Nanobody design against Fusobacterium hemolysin

Target, Fusobacterium hemolysin (possibly a single domain): MEELSRQFKAGEINENQLKEAARDIIKGYGKDIGIDFEVVYLDEETMPKDAKESTGSAYILDEKNRKVLVLIDVNKIKDTGDLFGTIAEEVSHGKDALEV

Starting nanobody, numbered sequentially along the chain: EVQLAESGGGLVEPGGSLRLSCAASGRIGNIIAMGWGRQAPGKQRELVATIYSDGRIDYVDSVKGRFTISRDNAKNTVYLQMNSLKPEDTAVYYCNAAYFSHRGELEQSWGQGTQVTVSS

Predicted complex (target, then binder):
Amino acid sequence: MEELSRQFKAGEINENQLKEAARDIIKGYGKDIGIDFEVVYLDEETMPKDAKESTGSAYILDEKNRKVLVLIDVNKIKDTGDLFGTIAEEVSHGKDALEV
Amino acid sequence: EVQLAESGGGLVEPGGSLRLSCAASGRIGNIIAMGWGRQAPGKQRELVATIYSDGRIDYVDSVKGRFTISRDNAKNTVYLQMNSLKPEDTAVYYCNAAYFSHRGELEQSWGQGTQVTVSS
Repeated sequence: MEELSRQFKAGEINENQLKEAARDIIKGYGKDIGIDFEVVYLDEETMPKDAKESTGSAYILDEKNRKVLVLIDVNKIKDTGDLFGTIAEEVSHGKDALEV
Repeated sequence: EVQLAESGGGLVEPGGSLRLSCAASGRIGNIIAMGWGRQAPGKQRELVATIYSDGRIDYVDSVKGRFTISRDNAKNTVYLQMNSLKPEDTAVYYCNAAYFSHRGELEQSWGQGTQVTVSS
């Protein structure tokens, strides 16, 4: 993930390429632990202005198939370090929610 | 918040086709995923097809190549085209939506279901 952040900041990849690469990493990790992660990047049209920590950025969509949404605020793309820290936390939360 | 109305279920022979429709109404501006689940007697309900707000589509392996989900954004409607139907596809099919509520919380809605029966 640090290499992706460097590439994006250097202009070697664009925002869409960064999003796709991050999604692939999350889905790869999910495959390793038996969780079907899907990443949805939220913009101002889909995200409430007052969304809070209780909205969670990891949400169980289908318990039988172990499908978990990872919701990423597009505004966090500007700080790629914050983006990858957020991904790590939400992947951990998704795993814990399924095991409870 | 979000209300879902399904239609299009019925009885069909193996190898036949059905098309399911689902119209969303209510607070639809914050829907992030719509799709279809199914529940056979004695089984857990499972999502079989999902379309996300960014246009990505997921299917479970058992329906890939046979089922196609699509969306008409102007009508807030999703469709499930089911081809090459098999007896094991027999189930109640439920429309599903995941969305942010007016309280900023992610929620799911399910429709009342429509029966699909595949039998000779």

All structures here are computed, and every statement about binding is a prediction from those models, not a measurement.

The first variant, p.Tyr52Met + p.Leu106Phe, performed like the starting design in silico. In CDR2, Met52 kept the tyrosine's contacts with target Glu38 and Val40 but lost Leu69. In CDR3, Phe106 stayed against target Tyr59 and traded Leu71 for Leu69. Both sites apparently accepted another bulky, nonpolar side chain. The starting design remained the incumbent, the best so far and the parent of the next variant.

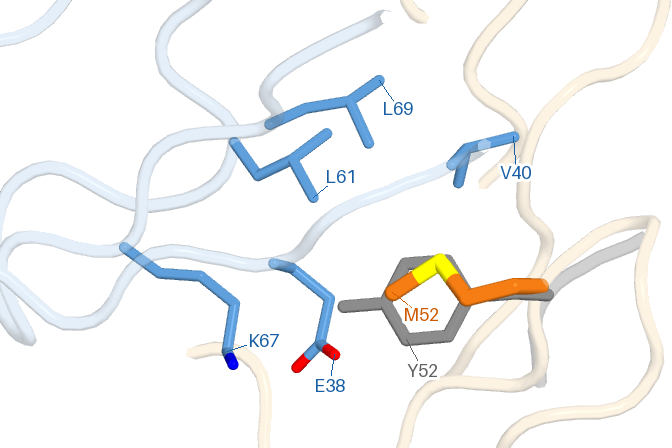
Close-up of p.Tyr52Met near target Glu38, Val40 and Leu69, with the old side chain gray, the new one orange and target residues blue. These views use one predicted model apiece and draw its polar contacts as dashes; the text follows the consensus of the predictions, so the two can differ.

With p.Ala98Leu + p.Gly104Ala, both in CDR3, the modelled interaction was essentially unchanged. Residues that had only grazed the target now met it: Leu98 at Tyr59 and Leu61, Ala104 at Pro48. However, binder Gln108 lost its hold on target Leu61, possibly cancelling the gain.

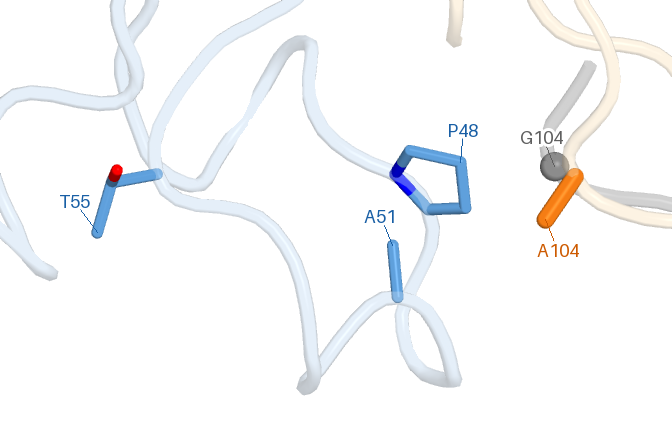
p.Gly104Ala with target Pro48, Ala51 and Thr55.

The CDR2 pair p.Tyr52Trp + p.Arg56Tyr also matched the incumbent in silico. Trp52 covered the same target residues as tyrosine. Tyr56 gave up arginine's salt bridge to target Glu20 but still lay against Arg23, without the like-charge repulsion. The pose shifted, giving binder Asp54 a salt bridge to that arginine while framework contacts with target Lys64 and Asn65 disappeared.

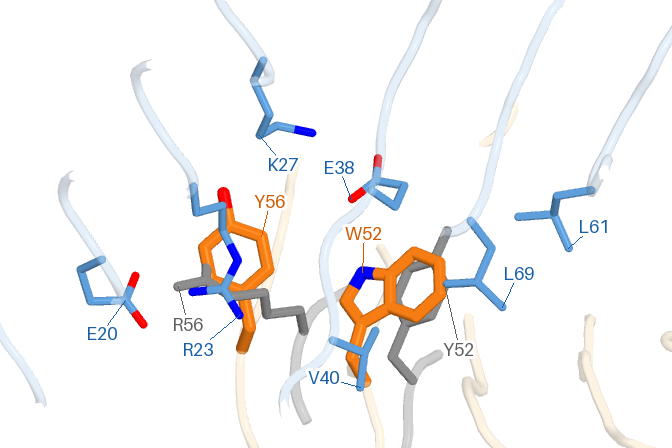
p.Tyr52Trp + p.Arg56Tyr with target Glu20, Arg23, Glu38 and Val40.

The variant p.Gly104Leu + p.Glu107Trp underperformed in silico. In CDR3, Leu104 reached target Asp50 and Ala51, whereas Trp107 lost the glutamate's faint contact with target Tyr59 and found no steady partner. Binder Gln108 also stopped resting against Tyr59, so the added bulk may have disturbed the loop.

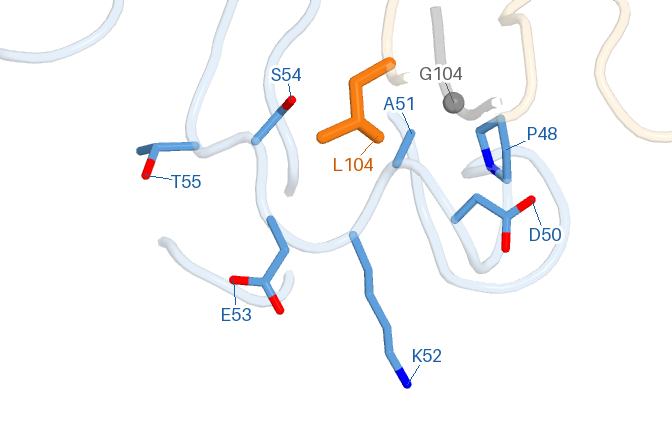
p.Gly104Leu with target Asp50, Ala51 and Lys52.

For p.Arg56Gly + p.Glu107Asp, the modelled interaction got weaker. Gly56 lost both the salt bridge to target Glu20 and the contact with Arg23, and the shorter Asp107 fell away from target Tyr59. New salt bridges from binder Asp54 and Asp58 apparently could not compensate.

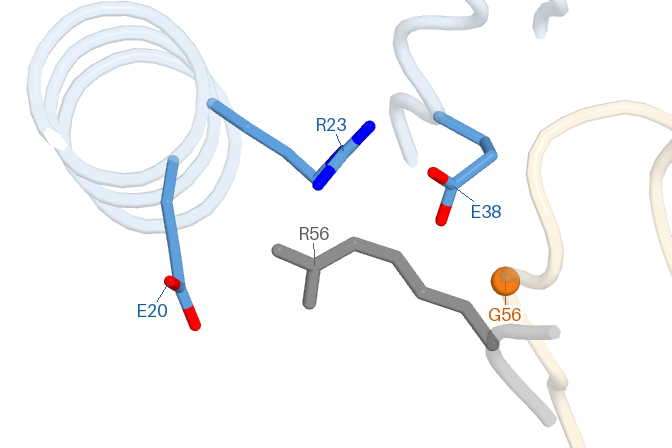
p.Arg56Gly with target Glu20, Arg23 and Glu38.

Combining p.Arg56Pro + p.Leu106Met made no real difference to predicted binding. Met106 reproduced leucine's contacts with target Tyr59 and Leu71. Pro56, like tyrosine and unlike glycine, stayed against target Arg23, suggesting that this contact mattered more than the bridge to Glu20.

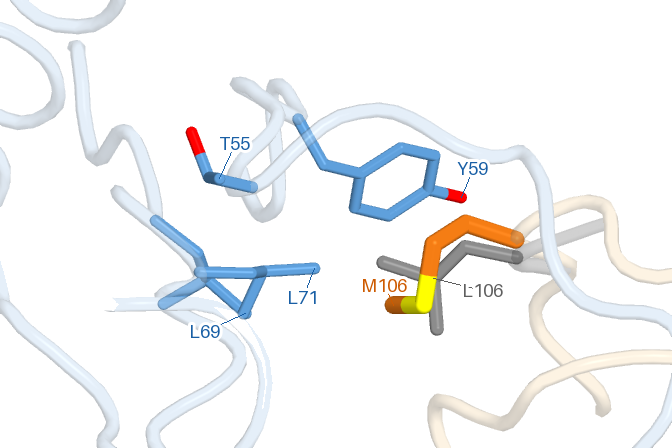
p.Leu106Met with target Tyr59, Leu69 and Leu71.

Next, p.Arg56Lys + p.Phe100Met outperformed the incumbent in silico and replaced it. Lys56 preserved arginine's interactions with target Glu20 and Arg23. In CDR3, Met100 kept target Pro48 but lost Leu42. Binder Ile32 moved from target Leu71 to Val40, and framework Glu46 gained a salt bridge to target Lys64. These mixed changes do not clearly explain the gain.

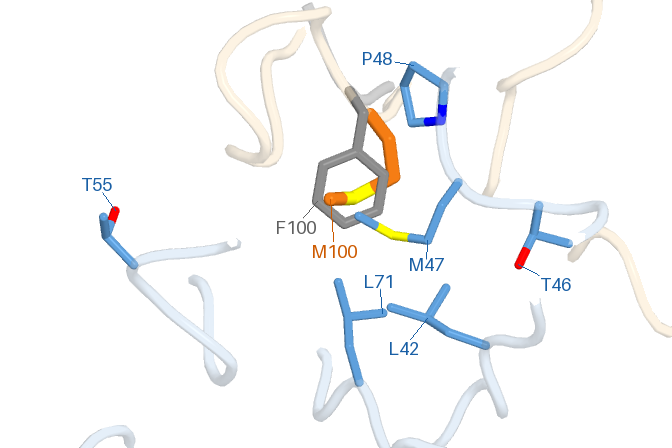
p.Phe100Met with target Leu42, Pro48 and Leu71.

Built on that design, p.Gly104Thr + p.Leu106Asp was expected to be a weaker binder. Thr104 only brushed target Lys52, and Asp106 kept just a trace of leucine's contact with target Tyr59. A short, charged side chain is probably a poor partner for that aromatic ring. The pose also shifted, costing binder Glu46 contacts with target Lys64 and Asn65.

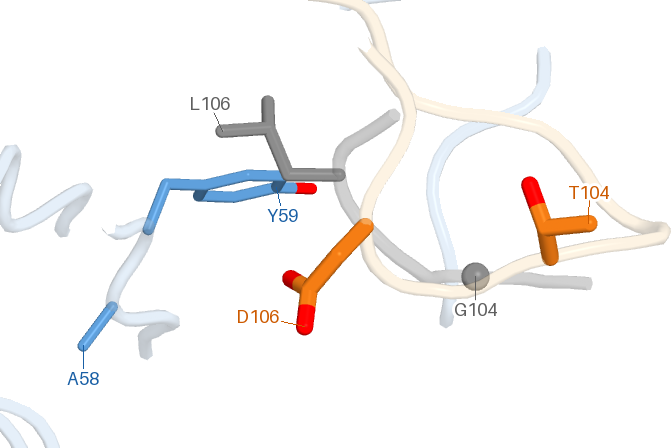
p.Leu106Asp + p.Gly104Thr near target Ala58 and Tyr59, with the old binder laid onto the new pose.

In CDR1, p.Arg27Lys + p.Ile32Thr weakened the modelled interaction. Despite its positive charge, Lys27 did not maintain arginine's salt bridge to target Asp50, perhaps for lack of reach. Thr32 touched target Leu71 instead of Val40, offering less nonpolar surface to this hydrophobic patch.

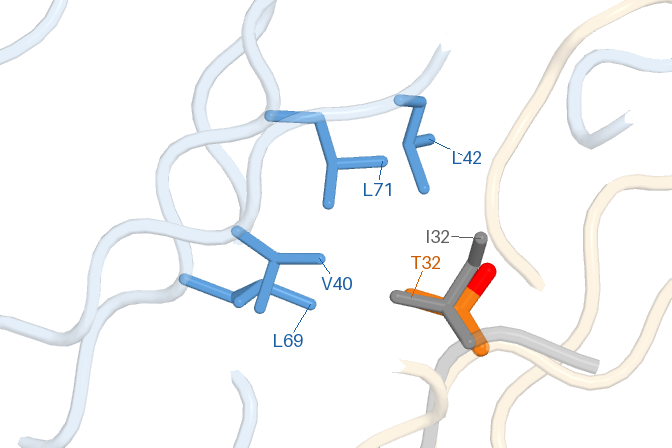
p.Ile32Thr with target Val40, Leu42 and Leu71.

Another CDR1 pair, p.Asn30Gln + p.Ile32Gly, underperformed in silico. Asn30 had touched target Pro48 and hydrogen-bonded to the Thr46 backbone; the longer glutamine bonded to Asp43 and Glu44 instead. Gly32, lacking a side chain, hardly reached target Val40. The binder shifted and lost framework contacts with target Lys64 and Asn65.

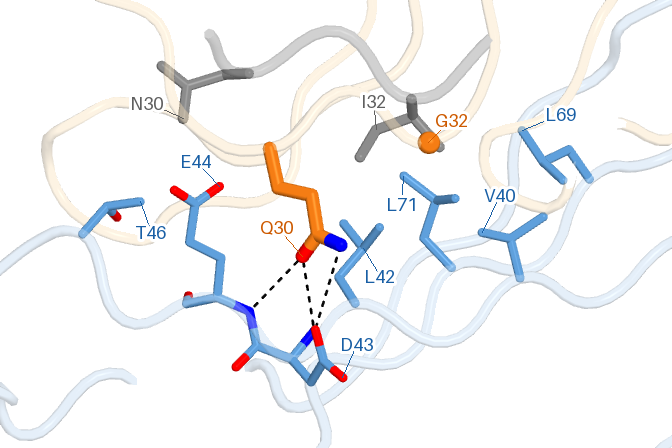
p.Asn30Gln + p.Ile32Gly with target Val40, Asp43, Glu44 and Thr46.

The variant p.Ser53Ile + p.Met100Tyr was expected to be a stronger binder and became the incumbent. In CDR2, Ser53 had only skimmed target Val40, whereas Ile53 sat against Thr46. Tyr100 extended methionine's contact with target Pro48 to Asp50, Ala51 and Leu71, plausibly because a ring with a polar tip suits this mixed surface. In the shifted pose, binder Asn30 gained hydrogen bonds to target Lys49 and Asp50. Either mutation, or both, could account for the gain.

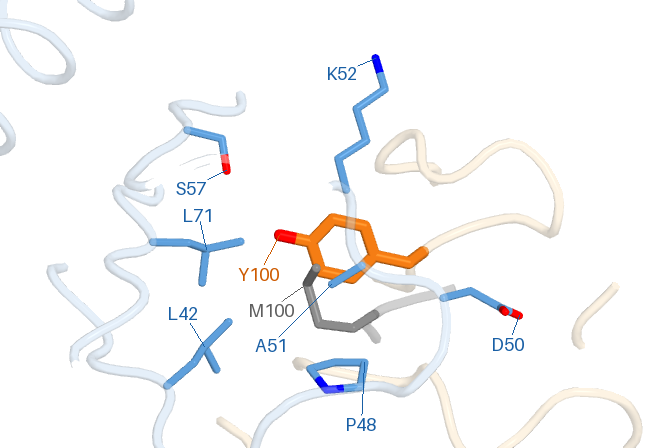
p.Met100Tyr with target Pro48, Asp50, Ala51 and Leu71.

Against this incumbent, p.Tyr52Asn + p.Asp58Thr, both in CDR2, underperformed badly in silico. Tyr52 had covered target Glu38, Val40, Leu61 and Leu69, and Asp58 had formed a salt bridge with target Lys67. The variant could not be placed reliably, so its contacts are unknown. Since methionine and tryptophan had been tolerated at position 52, asparagine may have been too small and polar.

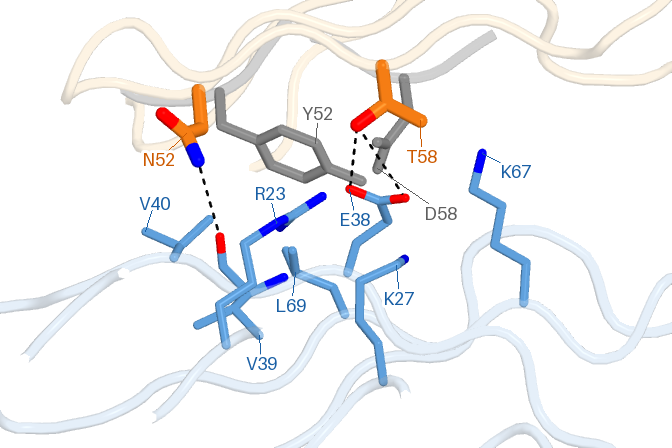
p.Tyr52Asn + p.Asp58Thr with target Glu38, Val40, Lys67 and Leu69.

Predicted binding was weaker for p.Arg27Phe + p.Tyr100His. Phe27 could not replace the salt bridge to target Asp50. The smaller His100 retained target Pro48 and Leu71 and added Met47, but lost Asp50 and Ala51. Binder Asn30 also lost its hydrogen bonds to that loop's backbone, suggesting that these residues gripped it together.

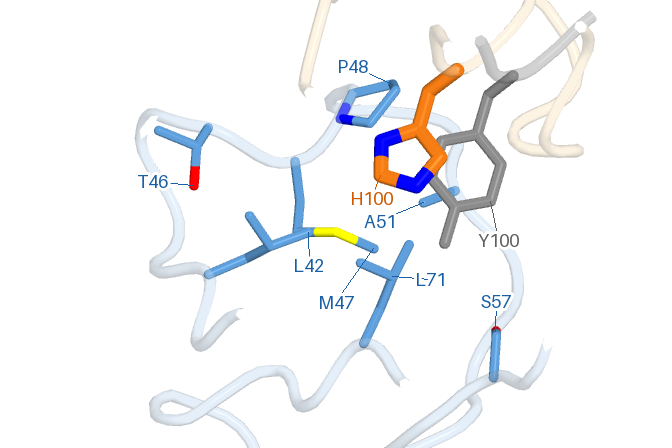
p.Tyr100His with target Met47, Pro48, Ala51 and Leu71.

With p.Gly104Asp + p.Gln108Ile, the modelled interaction got much weaker. In CDR3, Gln108 had hydrogen-bonded to target Tyr59 and the Leu61 backbone; isoleucine kept only a nonpolar contact with Leu61. Asp104 brought a negative charge near target Asp50, which may explain why binder Arg27 lost its salt bridge there.

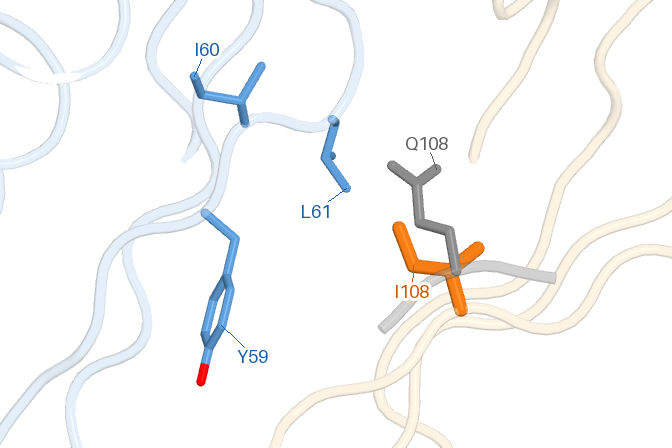
p.Gln108Ile with target Tyr59, Ile60 and Leu61.

The variant p.Asp58Ser + p.Glu107Ser ran level with the incumbent in silico. Ser58 replaced the salt bridge to target Lys67 with a hydrogen bond and removed a like charge beside target Glu38, possibly an even trade. Ser107 remained on the fringe of target Tyr59, as glutamate had been.

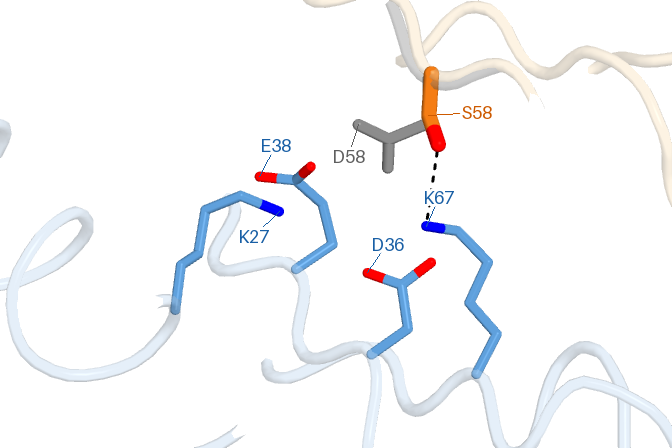
p.Asp58Ser with target Glu38 and Lys67.

A much weaker binder was predicted for p.Ile53Ala + p.Asp58Tyr. Ala53 still touched target Thr46, though with less side chain to offer. Tyr58 leaned on target Lys67 without the polar bond that aspartate or serine had made, and may have been too bulky.

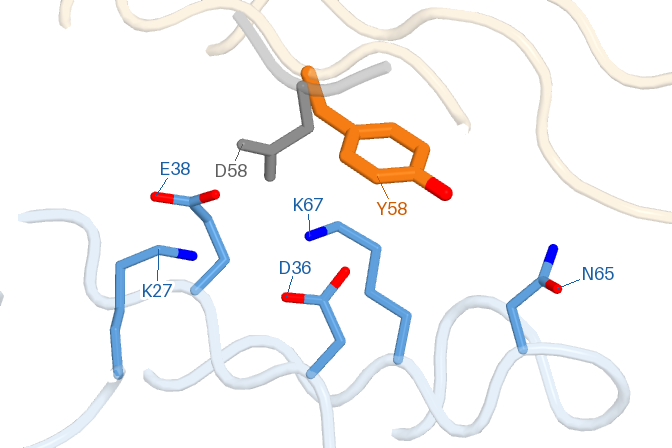
p.Asp58Tyr with target Glu38, Asn65 and Lys67.

The pair p.Ile32Thr + p.Asp58Glu underperformed by a wide margin in silico. Thr32 kept target Leu71 but lost isoleucine's contact with Pro48. Glu58 bridged both target Lys27 and Lys67, yet its extra length brought it near Asp36 as well as Glu38. That repulsion may have outweighed the new bridge, although Thr32 had also appeared in an earlier weaker variant.

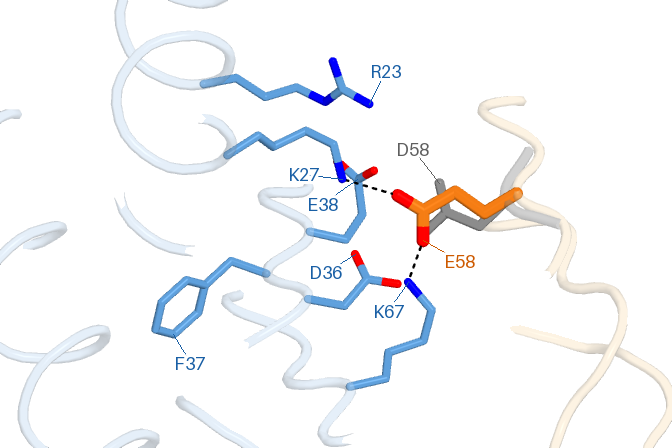
p.Asp58Glu with target Lys27, Asp36, Glu38 and Lys67.

The best design overall carried p.Ser53Ile + p.Arg56Lys + p.Phe100Tyr relative to the start, which it far outperformed in silico, with a confidently modelled interface.

Its sequence: EVQLAESGGGLVEPGGSLRLSCAASGRIGNIIAMGWGRQAPGKQRELVATIYIDGKIDYVDSVKGRFTISRDNAKNTVYLQMNSLKPEDTAVYYCNAAYYSHRGELEQSWGQGTQVTVSS

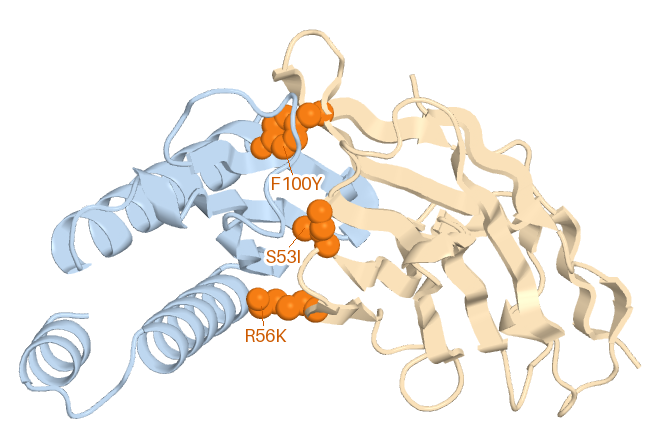
The whole final complex, with the target pale blue, the binder pale orange and side chains that differ from the start as orange spheres.

Because mutations came in pairs, preferences at single positions are inferences. The predictions favor covering the target's hydrophobic strands with large, mostly nonpolar binder side chains: Tyr52 over Val40, Leu61 and Leu69, Leu106 against Tyr59, and Ile32 against Leu71. They favor gripping the target loop from Thr46 to Ala51 with binder Ile53, Tyr100, hydrogen-bonding Asn30 and positively charged Arg27. Binder Gln108 supplies hydrogen bonds along the target strand from Tyr59 to Leu61, while framework Gln44, Glu46 and Leu47 hold the stretch from Leu61 to Asn65. Binder position 56 appears to need a side chain touching target Arg23, lysine in the best design, and position 58 a short polar partner for target Lys67, such as aspartate or serine.

The predictions argue against small or polar replacements at binder positions 32, 52 and 106, glycine at 56, longer side chains at 58, anything larger than alanine at 104, and giving up Arg27 or Gln108.